Nanobody substitutions at the surface of ribosomal protein bS6

The surface this nanobody covers on its target, small ribosomal subunit protein bS6 from Alphaproteobacteria, consists of a largely hydrophobic patch of strands, an adjoining loop, and a helix rich in lysine and arginine.

Target sequence: MPLYEHVFISRQDLSNAQAESLVEHFGSVLADNGGKVVDSEYWGLKTMAYKINKNRKGHYAFLKTDAPAPAVQEMERLMRLHDDVMRVMTIKVDEHPEGPSIQMQKREERDNRRERR

Starting nanobody: DVQLVESGGGLVQPGGSLRLSCAASGRPIGFHDLGWFRQAPGKEREFVVAINFLGGTKDAVSLEGRFTISRDNAKNTVYLQINSLRPEDTAVYYCASREIEVEEISEDPEDYDYWGQGTLVTVSS

Co-folded model of the target and the binder:
Amino acid sequence: MPLYEHVFISRQDLSNAQAESLVEHFGSVLADNGGKVVDSEYWGLKTMAYKINKNRKGHYAFLKTDAPAPAVQEMERLMRLHDDVMRVMTIKVDEHPEGPSIQMQKREERDNRRERR
Amino acid sequence: DVQLVESGGGLVQPGGSLRLSCAASGRPIGFHDLGWFRQAPGKEREFVVAINFLGGTKDAVSLEGRFTISRDNAKNTVYLQINSLRPEDTAVYYCASREIEVEEISEDPEDYDYWGQGTLVTVSS
């Protein structure tokens, strides 16, 4: 099946727990339509370079998926209709790299430098 | 990994316009921030303009808005439109990319992971 990566951004007023539960929710949508979430990461509440719907921050979630295109299309459709989701972006990829994303790796490197001080 | 190849450089007259292209390969750039930097002979590399994955842009204030970045994720390509060219714009122009950081657009070359080999723009004096 095709492989995809997704980023979705939810509104800043959600708690971290609420934002993380959206990942589980949309993973279930994908599974109900014949797909699979291979891995996911919650990147946290981030300040954006410009506002989206009057929000200057948003909760970023990252998904690696293995799914037929119709399943991805249905998940995206429901994400765009969801009141808490501000942005959805999907790319098709040839492989899923192992291990944490660059975003999570750079966070770990900053934490290690602070510990050495 | 991402390979970046710039094109569109050349000799132009002052007051003219030029459009540079940066073709990316290896991975889709949809989740990358892209930037343009330049280096004139005998000077340090300087920030020109960048675009994040959401389409937000930031440009160097000293360039007075003459430089505009755009991206076409379907073509895996980023562009630099340069207007009102001046002799001091003569430089090698570099395309750079990084995986998204989701915070601020970076002006710091050290934050960019992938670089093209550059394309020369010469503005006659």

All structures and effects described here come from computation, not experiment. Residues are numbered sequentially along each chain, without an antibody scheme. Each step makes substitutions in the best binder so far, the template. They come in pairs, so neither alone can be assigned the outcome.

1. Arginine 98 to glutamine and isoleucine 100 to methionine both fall in CDR3. Arg98 has no steady partner, while Ile100 rests on target Trp43. The interaction between the target and this variant is predicted to benefit. Gln98 hydrogen-bonds to target Lys106 and Arg110, Met100 reaches target Gln103 while keeping Trp43, and binder Glu103 and Glu104 gain salt bridges to target Arg107 and Arg114. Removing a positive charge beside a basic helix plausibly helps. This becomes the template.

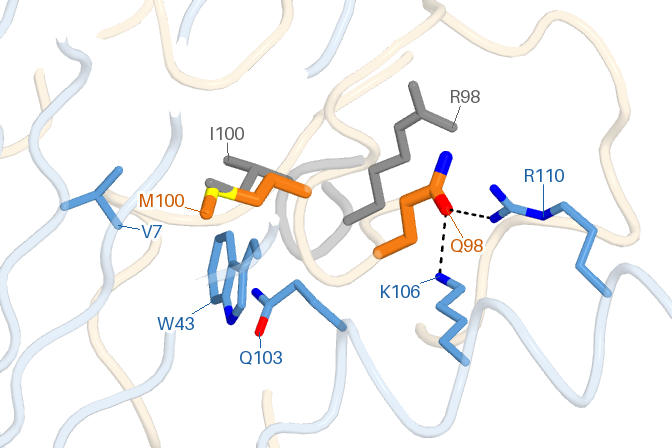
Arginine 98 to glutamine and isoleucine 100 to methionine, old side chains gray and new orange, with target Trp43, Gln103, Lys106 and Arg110 in blue. Here and below, any dashes link polar atoms that lie close in one sampled model; the text goes by what most predictions agree on, which may be fewer bonds.

2. Proline 28 to glycine in CDR1 accompanies leucine 54 to isoleucine in CDR2. Pro28 lies against target Ile91, and Leu54 against target Ile9, Tyr50 and Met89. Introduced into the template, the pair produces a large loss in predicted binding. No reliable pose emerges; a looser loop or altered side-chain branching could be responsible.

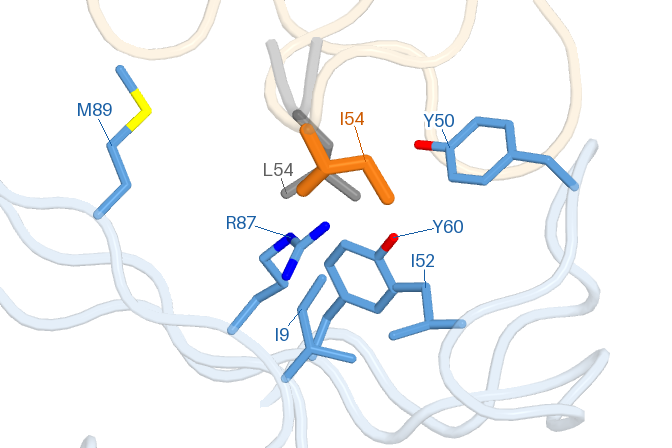
Leucine 54 to isoleucine, with target Ile9, Tyr50 and Met89.

3. Phenylalanine 53 to isoleucine and threonine 57 to serine alter CDR2, where Phe53 contacts target Tyr60 and Met89 and Thr57 grazes target Lys51. They are expected to render the binder far less potent at binding than the template. Its placement becomes uncertain, perhaps because isoleucine cannot reproduce the ring's flat packing surface.

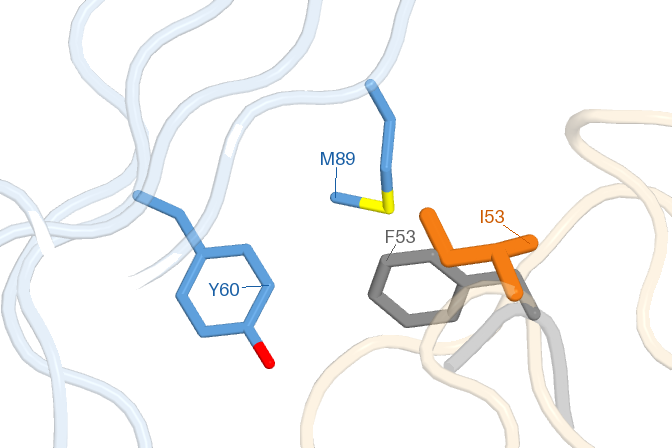
Phenylalanine 53 to isoleucine, with target Tyr60 and Met89.

4. Phenylalanine 31 to methionine in CDR1 comes with glutamate 103 to valine in CDR3. Phe31 covers target Glu5, His6, Val7, Met89, Thr90 and Ile91; Glu103 leans on target Lys46 and pairs with Arg107. The binder bearing both is predicted to engage the target far less tightly than the template does. There is no dependable complex to inspect, but valine cannot keep the salt bridge, which may contribute.

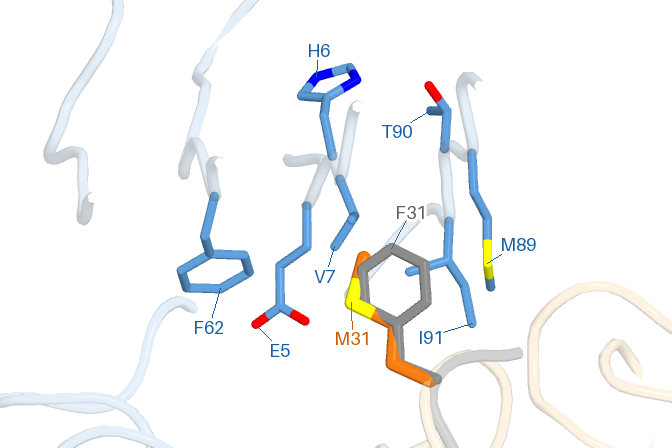
Phenylalanine 31 to methionine, with target Val7, Met89 and Ile91.

5. Phenylalanine 31 to tyrosine is paired with valine 102 to phenylalanine. Phe31 lies across the target strands, and Val102, in CDR3, meets target Trp43, Lys46 and Tyr60. The variant shows a large loss of predicted affinity. It finds no convincing orientation, possibly because the added hydroxyl or the larger side chain at 102 is hard to accommodate.

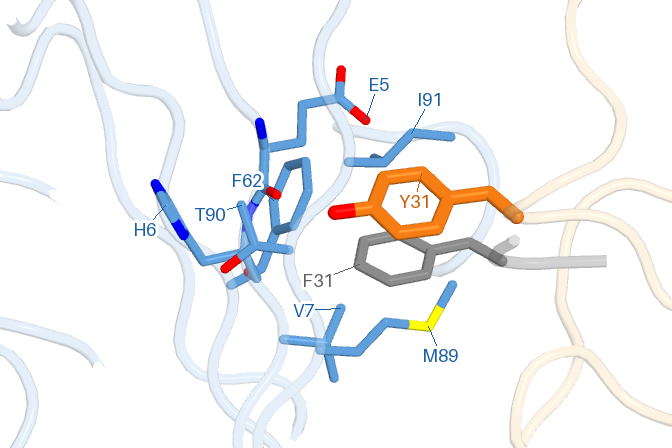
Phenylalanine 31 to tyrosine, with target Glu5, Val7, Met89 and Ile91.

6. Phenylalanine 53 to aspartate and aspartate 59 to glutamate change the ring against target Tyr60 and Met89 and a CDR2 residue that skims target Lys51. Relative to the template, they make the computed interaction much weaker. The pose is unresolved, and the cost of burying a carboxylate on hydrophobic surface is a likely cause.

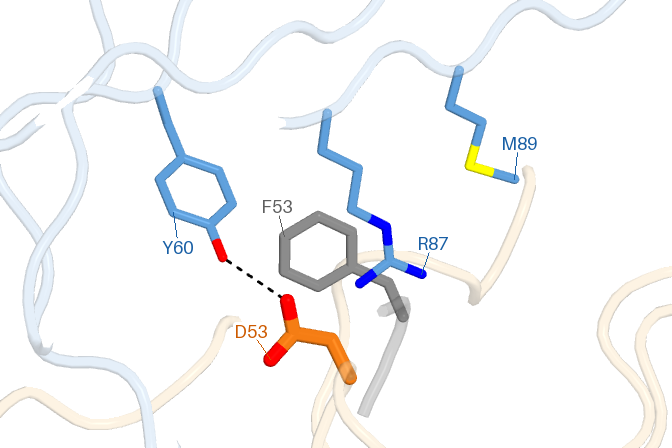
Phenylalanine 53 to aspartate, with target Tyr60, Arg87 and Met89.

7. Proline 28 to leucine joins aspartate 111 to asparagine. Pro28 touches target Ile91; Asp111, in CDR3, forms salt bridges with target Arg110 and Arg113 and a backbone hydrogen bond with Lys106. The modelled interaction suffers badly. No trustworthy arrangement remains, which could reflect the lost negative charge or the lost proline constraint.

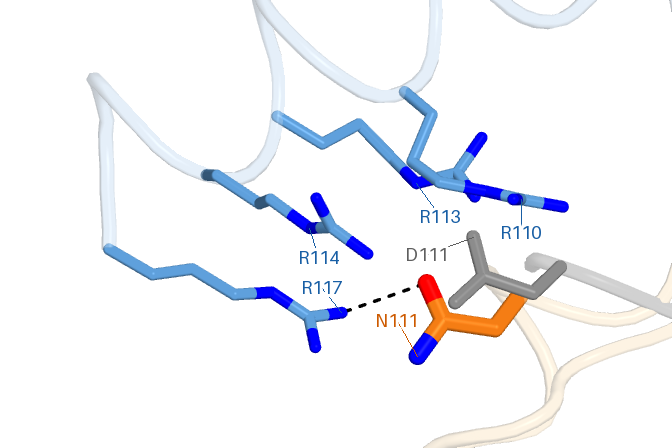
Aspartate 111 to asparagine, with target Arg110, Arg113, Arg114 and Arg117.

8. Glycine 30 to valine in CDR1 and threonine 57 to aspartate in CDR2 replace residues that only brush target Ile91 and Lys51, respectively. Introduced into the template, they produce a loss in predicted binding. The binder cannot be placed reliably, and such marginal contacts do not explain why.

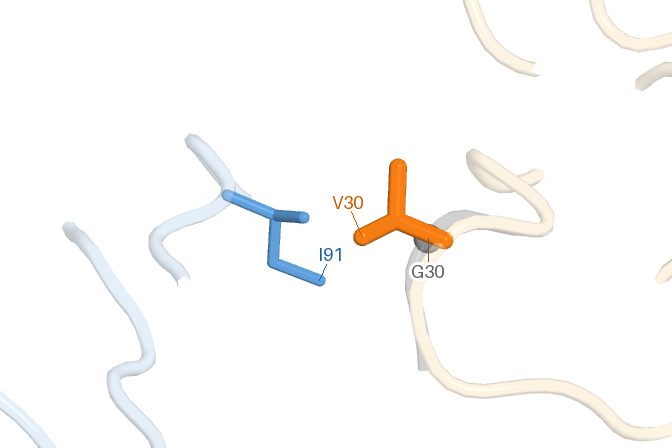
Glycine 30 to valine, with target Ile91.

9. Phenylalanine 31 to leucine and valine 102 to proline revisit the ring on the target strands and the contact with target Trp43, Lys46 and Tyr60. By prediction, they render the binder more potent at binding than the template. Leu31 keeps target Val7, Met89 and Ile91. Pro102 gives up Trp43, retains Lys46 and Tyr60, and gains a backbone-to-backbone hydrogen bond with target Ala49. Binder Glu99 and Met100 add packing against target Gln103 and Tyr60, respectively. Proline may hold CDR3 in a suitable shape while leucine preserves the central hydrophobic contact. Both substitutions enter the template.

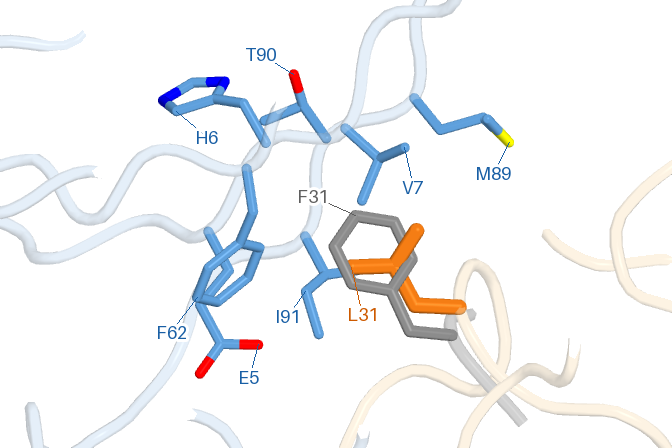
Phenylalanine 31 to leucine, with target Val7, Met89 and Ile91.

10. Leucine 31 to isoleucine and isoleucine 105 to leucine exchange isomers. Leu31 sits on target Val7, Met89 and Ile91, and Ile105, in CDR3, on target Ala49. This binder is predicted to engage the target far less tightly than the template does. Its position is poorly defined; since hydrophobicity hardly changes, shape probably matters at one or both sites.

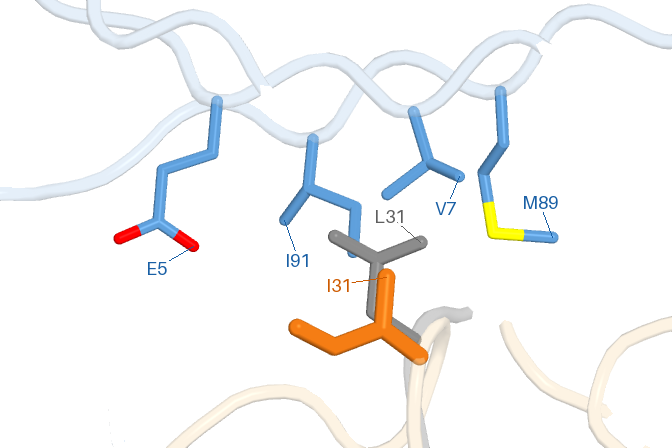
Leucine 31 to isoleucine, with target Val7, Met89 and Ile91.

11. Glutamine 98 to leucine accompanies proline 102 to valine. Gln98 hydrogen-bonds to target Lys106 and Arg110, and Pro102 contacts target Lys46, Ala49 and Tyr60. Predicted affinity falls sharply, leaving no credible pose. Valine is tolerated in earlier templates, so suspicion leans toward the loss of glutamine's hydrogen bonds, though that is not tested separately.

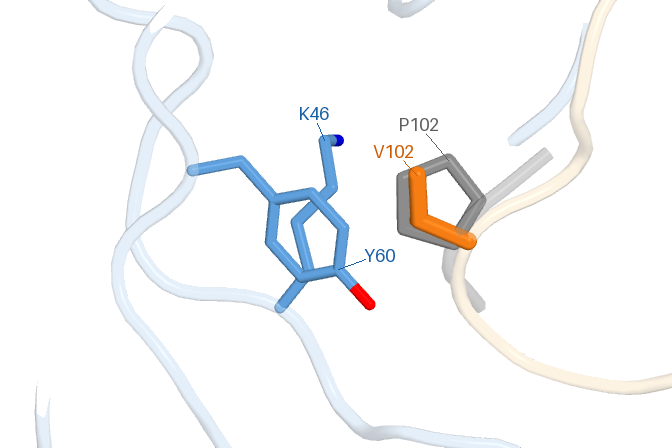
Proline 102 to valine, with target Lys46 and Tyr60.

12. Arginine 27 to isoleucine comes with glutamate 103 to proline. Arg27, in CDR1, pairs with target Glu5; Glu103 contacts target Lys46, the Thr47 backbone and Arg107. Relative to the template, the predicted interaction becomes much weaker. The binding geometry is uncertain, plausibly because neither replacement can form a salt bridge.

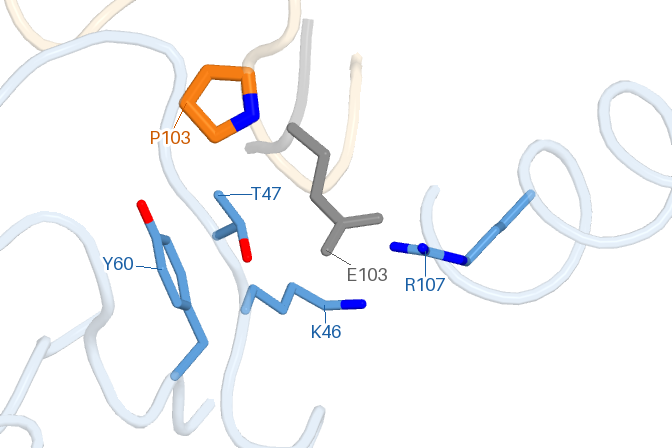
Glutamate 103 to proline, overlaid on the template's pose, with target Lys46, Thr47 and Arg107.

13. Glutamate 99 to leucine and aspartate 113 to tryptophan alter CDR3 where it faces the helix. Glu99 touches target Ile102 and hydrogen-bonds to target Gln103, while Asp113 pairs with target Lys106. The computed interaction suffers greatly. No clear docking arrangement appears; replacing a lysine's acidic partner with a bulky ring may be costly.

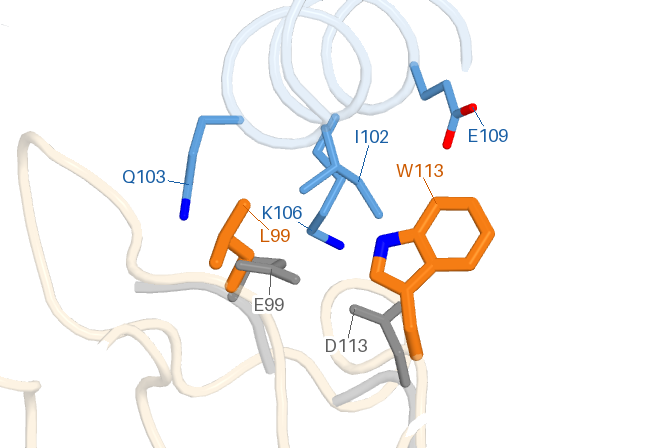
Glutamate 99 to leucine and aspartate 113 to tryptophan, with target Ile102, Gln103, Lys106 and Glu109.

14. Proline 102 to isoleucine is combined with aspartate 108 to glycine. Pro102 meets target Lys46, Ala49 and Tyr60, whereas Asp108, also in CDR3, has no persistent contact. Introduced into the template, they produce a loss in predicted binding. The new isoleucine reaches target Trp43 but lacks the backbone bond to Ala49. Binder Met100 gains a backbone hydrogen bond to target Gln103, but binder Glu99 loses that residue and Gln98 loses target Arg110. A more flexible CDR3 could account for this rearrangement.

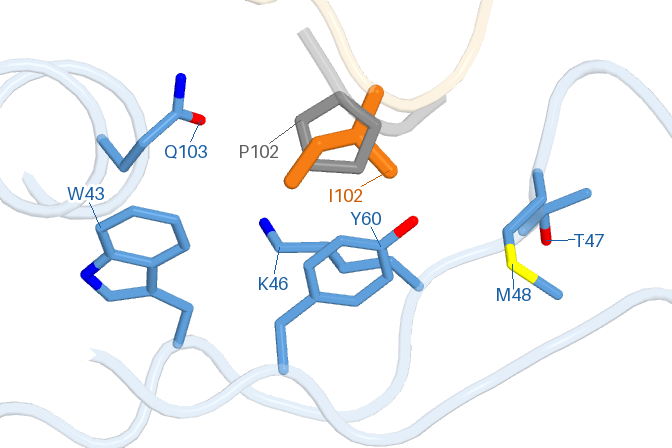
Proline 102 to isoleucine, with target Trp43, Lys46 and Tyr60.

15. Glycine 30 to arginine and phenylalanine 53 to isoleucine change a glancing contact with target Ile91 and the packing against target Tyr60 and Met89. They are expected to render the binder far less potent at binding than the template. No pose is well supported. The parallel with step 3 suggests that the ring matters.

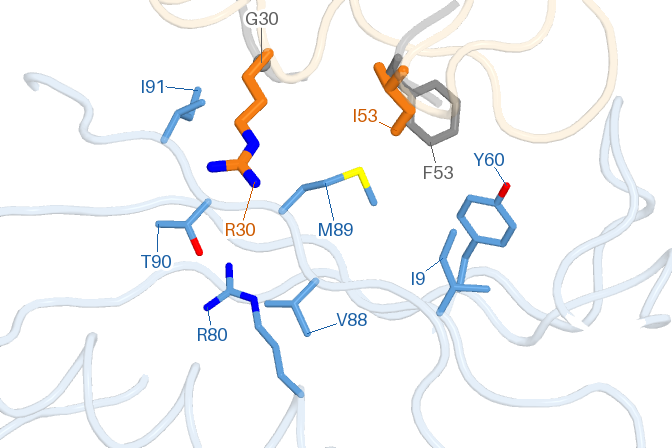
Glycine 30 to arginine and phenylalanine 53 to isoleucine, with target Tyr60, Met89 and Ile91.

16. Leucine 31 to glycine is paired with leucine 54 to tyrosine. Leu31 covers target Val7, Met89 and Ile91, and Leu54 nestles among target Ile9, Tyr50, Ile52, Arg87 and Met89. The resulting binder is predicted to engage far less tightly than the template does. It has no settled placement; glycine may leave a gap, and tyrosine may crowd its site.

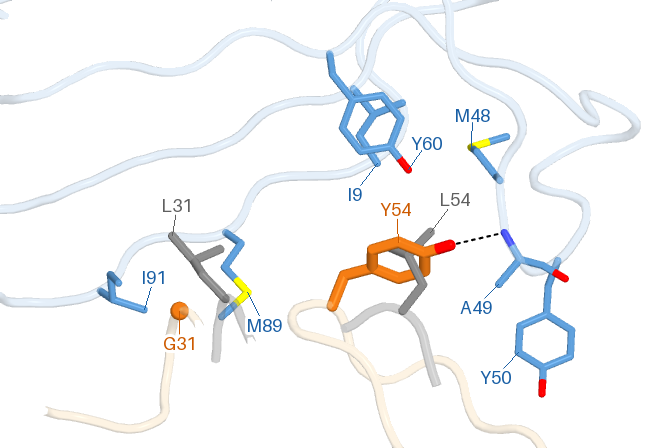
Leucine 31 to glycine and leucine 54 to tyrosine, with target Ile9, Tyr50, Met89 and Ile91.

17. Glutamate 99 to proline and glutamate 104 to isoleucine both lie in CDR3. Glu99 contacts target Ile102 and Gln103, and Glu104 forms salt bridges with target Arg110 and Arg114. The variant shows a large gain in predicted affinity. Pro99 rests against target Gln103 and Lys106, Ile104 merely grazes target Ala49 and Arg114, and binder Leu31 loses target Met89. These contacts do not explain the gain, although proline may stiffen the loop favorably. Both substitutions are kept.

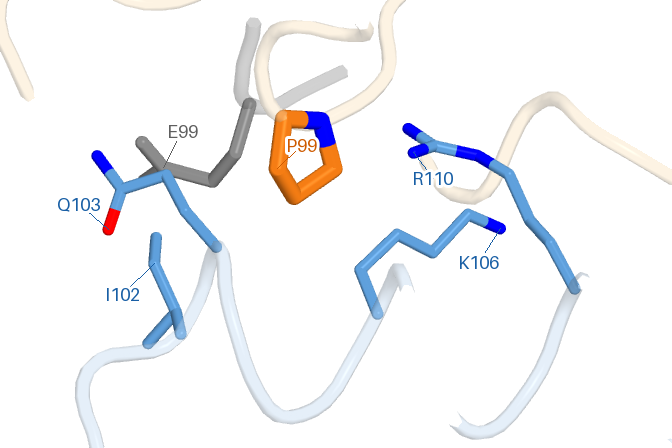
Glutamate 99 to proline, with target Ile102, Gln103, Lys106 and Arg110.

The best design combines steps 1, 9 and 17, carrying Leu31, Gln98, Pro99, Met100, Pro102 and Ile104, and is predicted to bind far better than the starting nanobody.

Final sequence: DVQLVESGGGLVQPGGSLRLSCAASGRPIGLHDLGWFRQAPGKEREFVVAINFLGGTKDAVSLEGRFTISRDNAKNTVYLQINSLRPEDTAVYYCASQPMEPEIISEDPEDYDYWGQGTLVTVSS

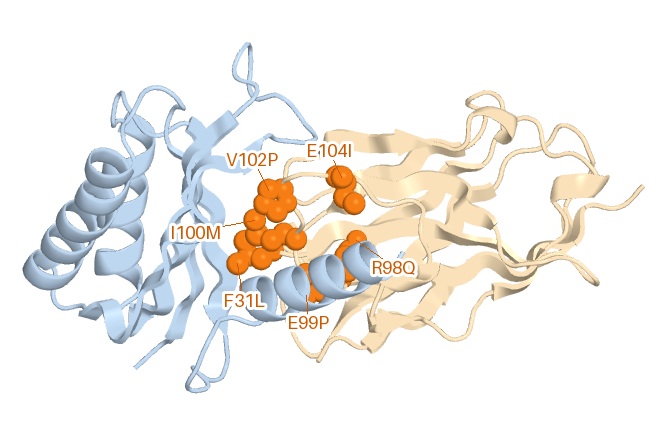
The final complex, target pale blue and binder pale orange, with side chains that differ from the start as orange spheres.

Against the target's strands and loop, the predictions favor hydrophobic side chains of particular shapes: binder Leu31 on target Val7 and Ile91, Phe53 on target Tyr60 and Met89, Leu54 beside target Ile9 and Tyr50, and Met100 on target Trp43. Phenylalanine also serves at binder position 31. Nearby, they favor retaining binder Pro28 and the salt bridge from Arg27 to target Glu5.

In CDR3 they favor prolines at 99 and 102, the latter with its backbone bonded to target Ala49. The basic helix is best met by a neutral hydrogen-bonding residue at binder position 98 and acids at 101, 111 and 113, though the acid at 104 is dispensable. With the caution that every substitution has a partner, the predictions argue against removing the binder's ring at 53, assuming leucine and isoleucine are interchangeable, or neutralizing its acids at 103, 111 and 113.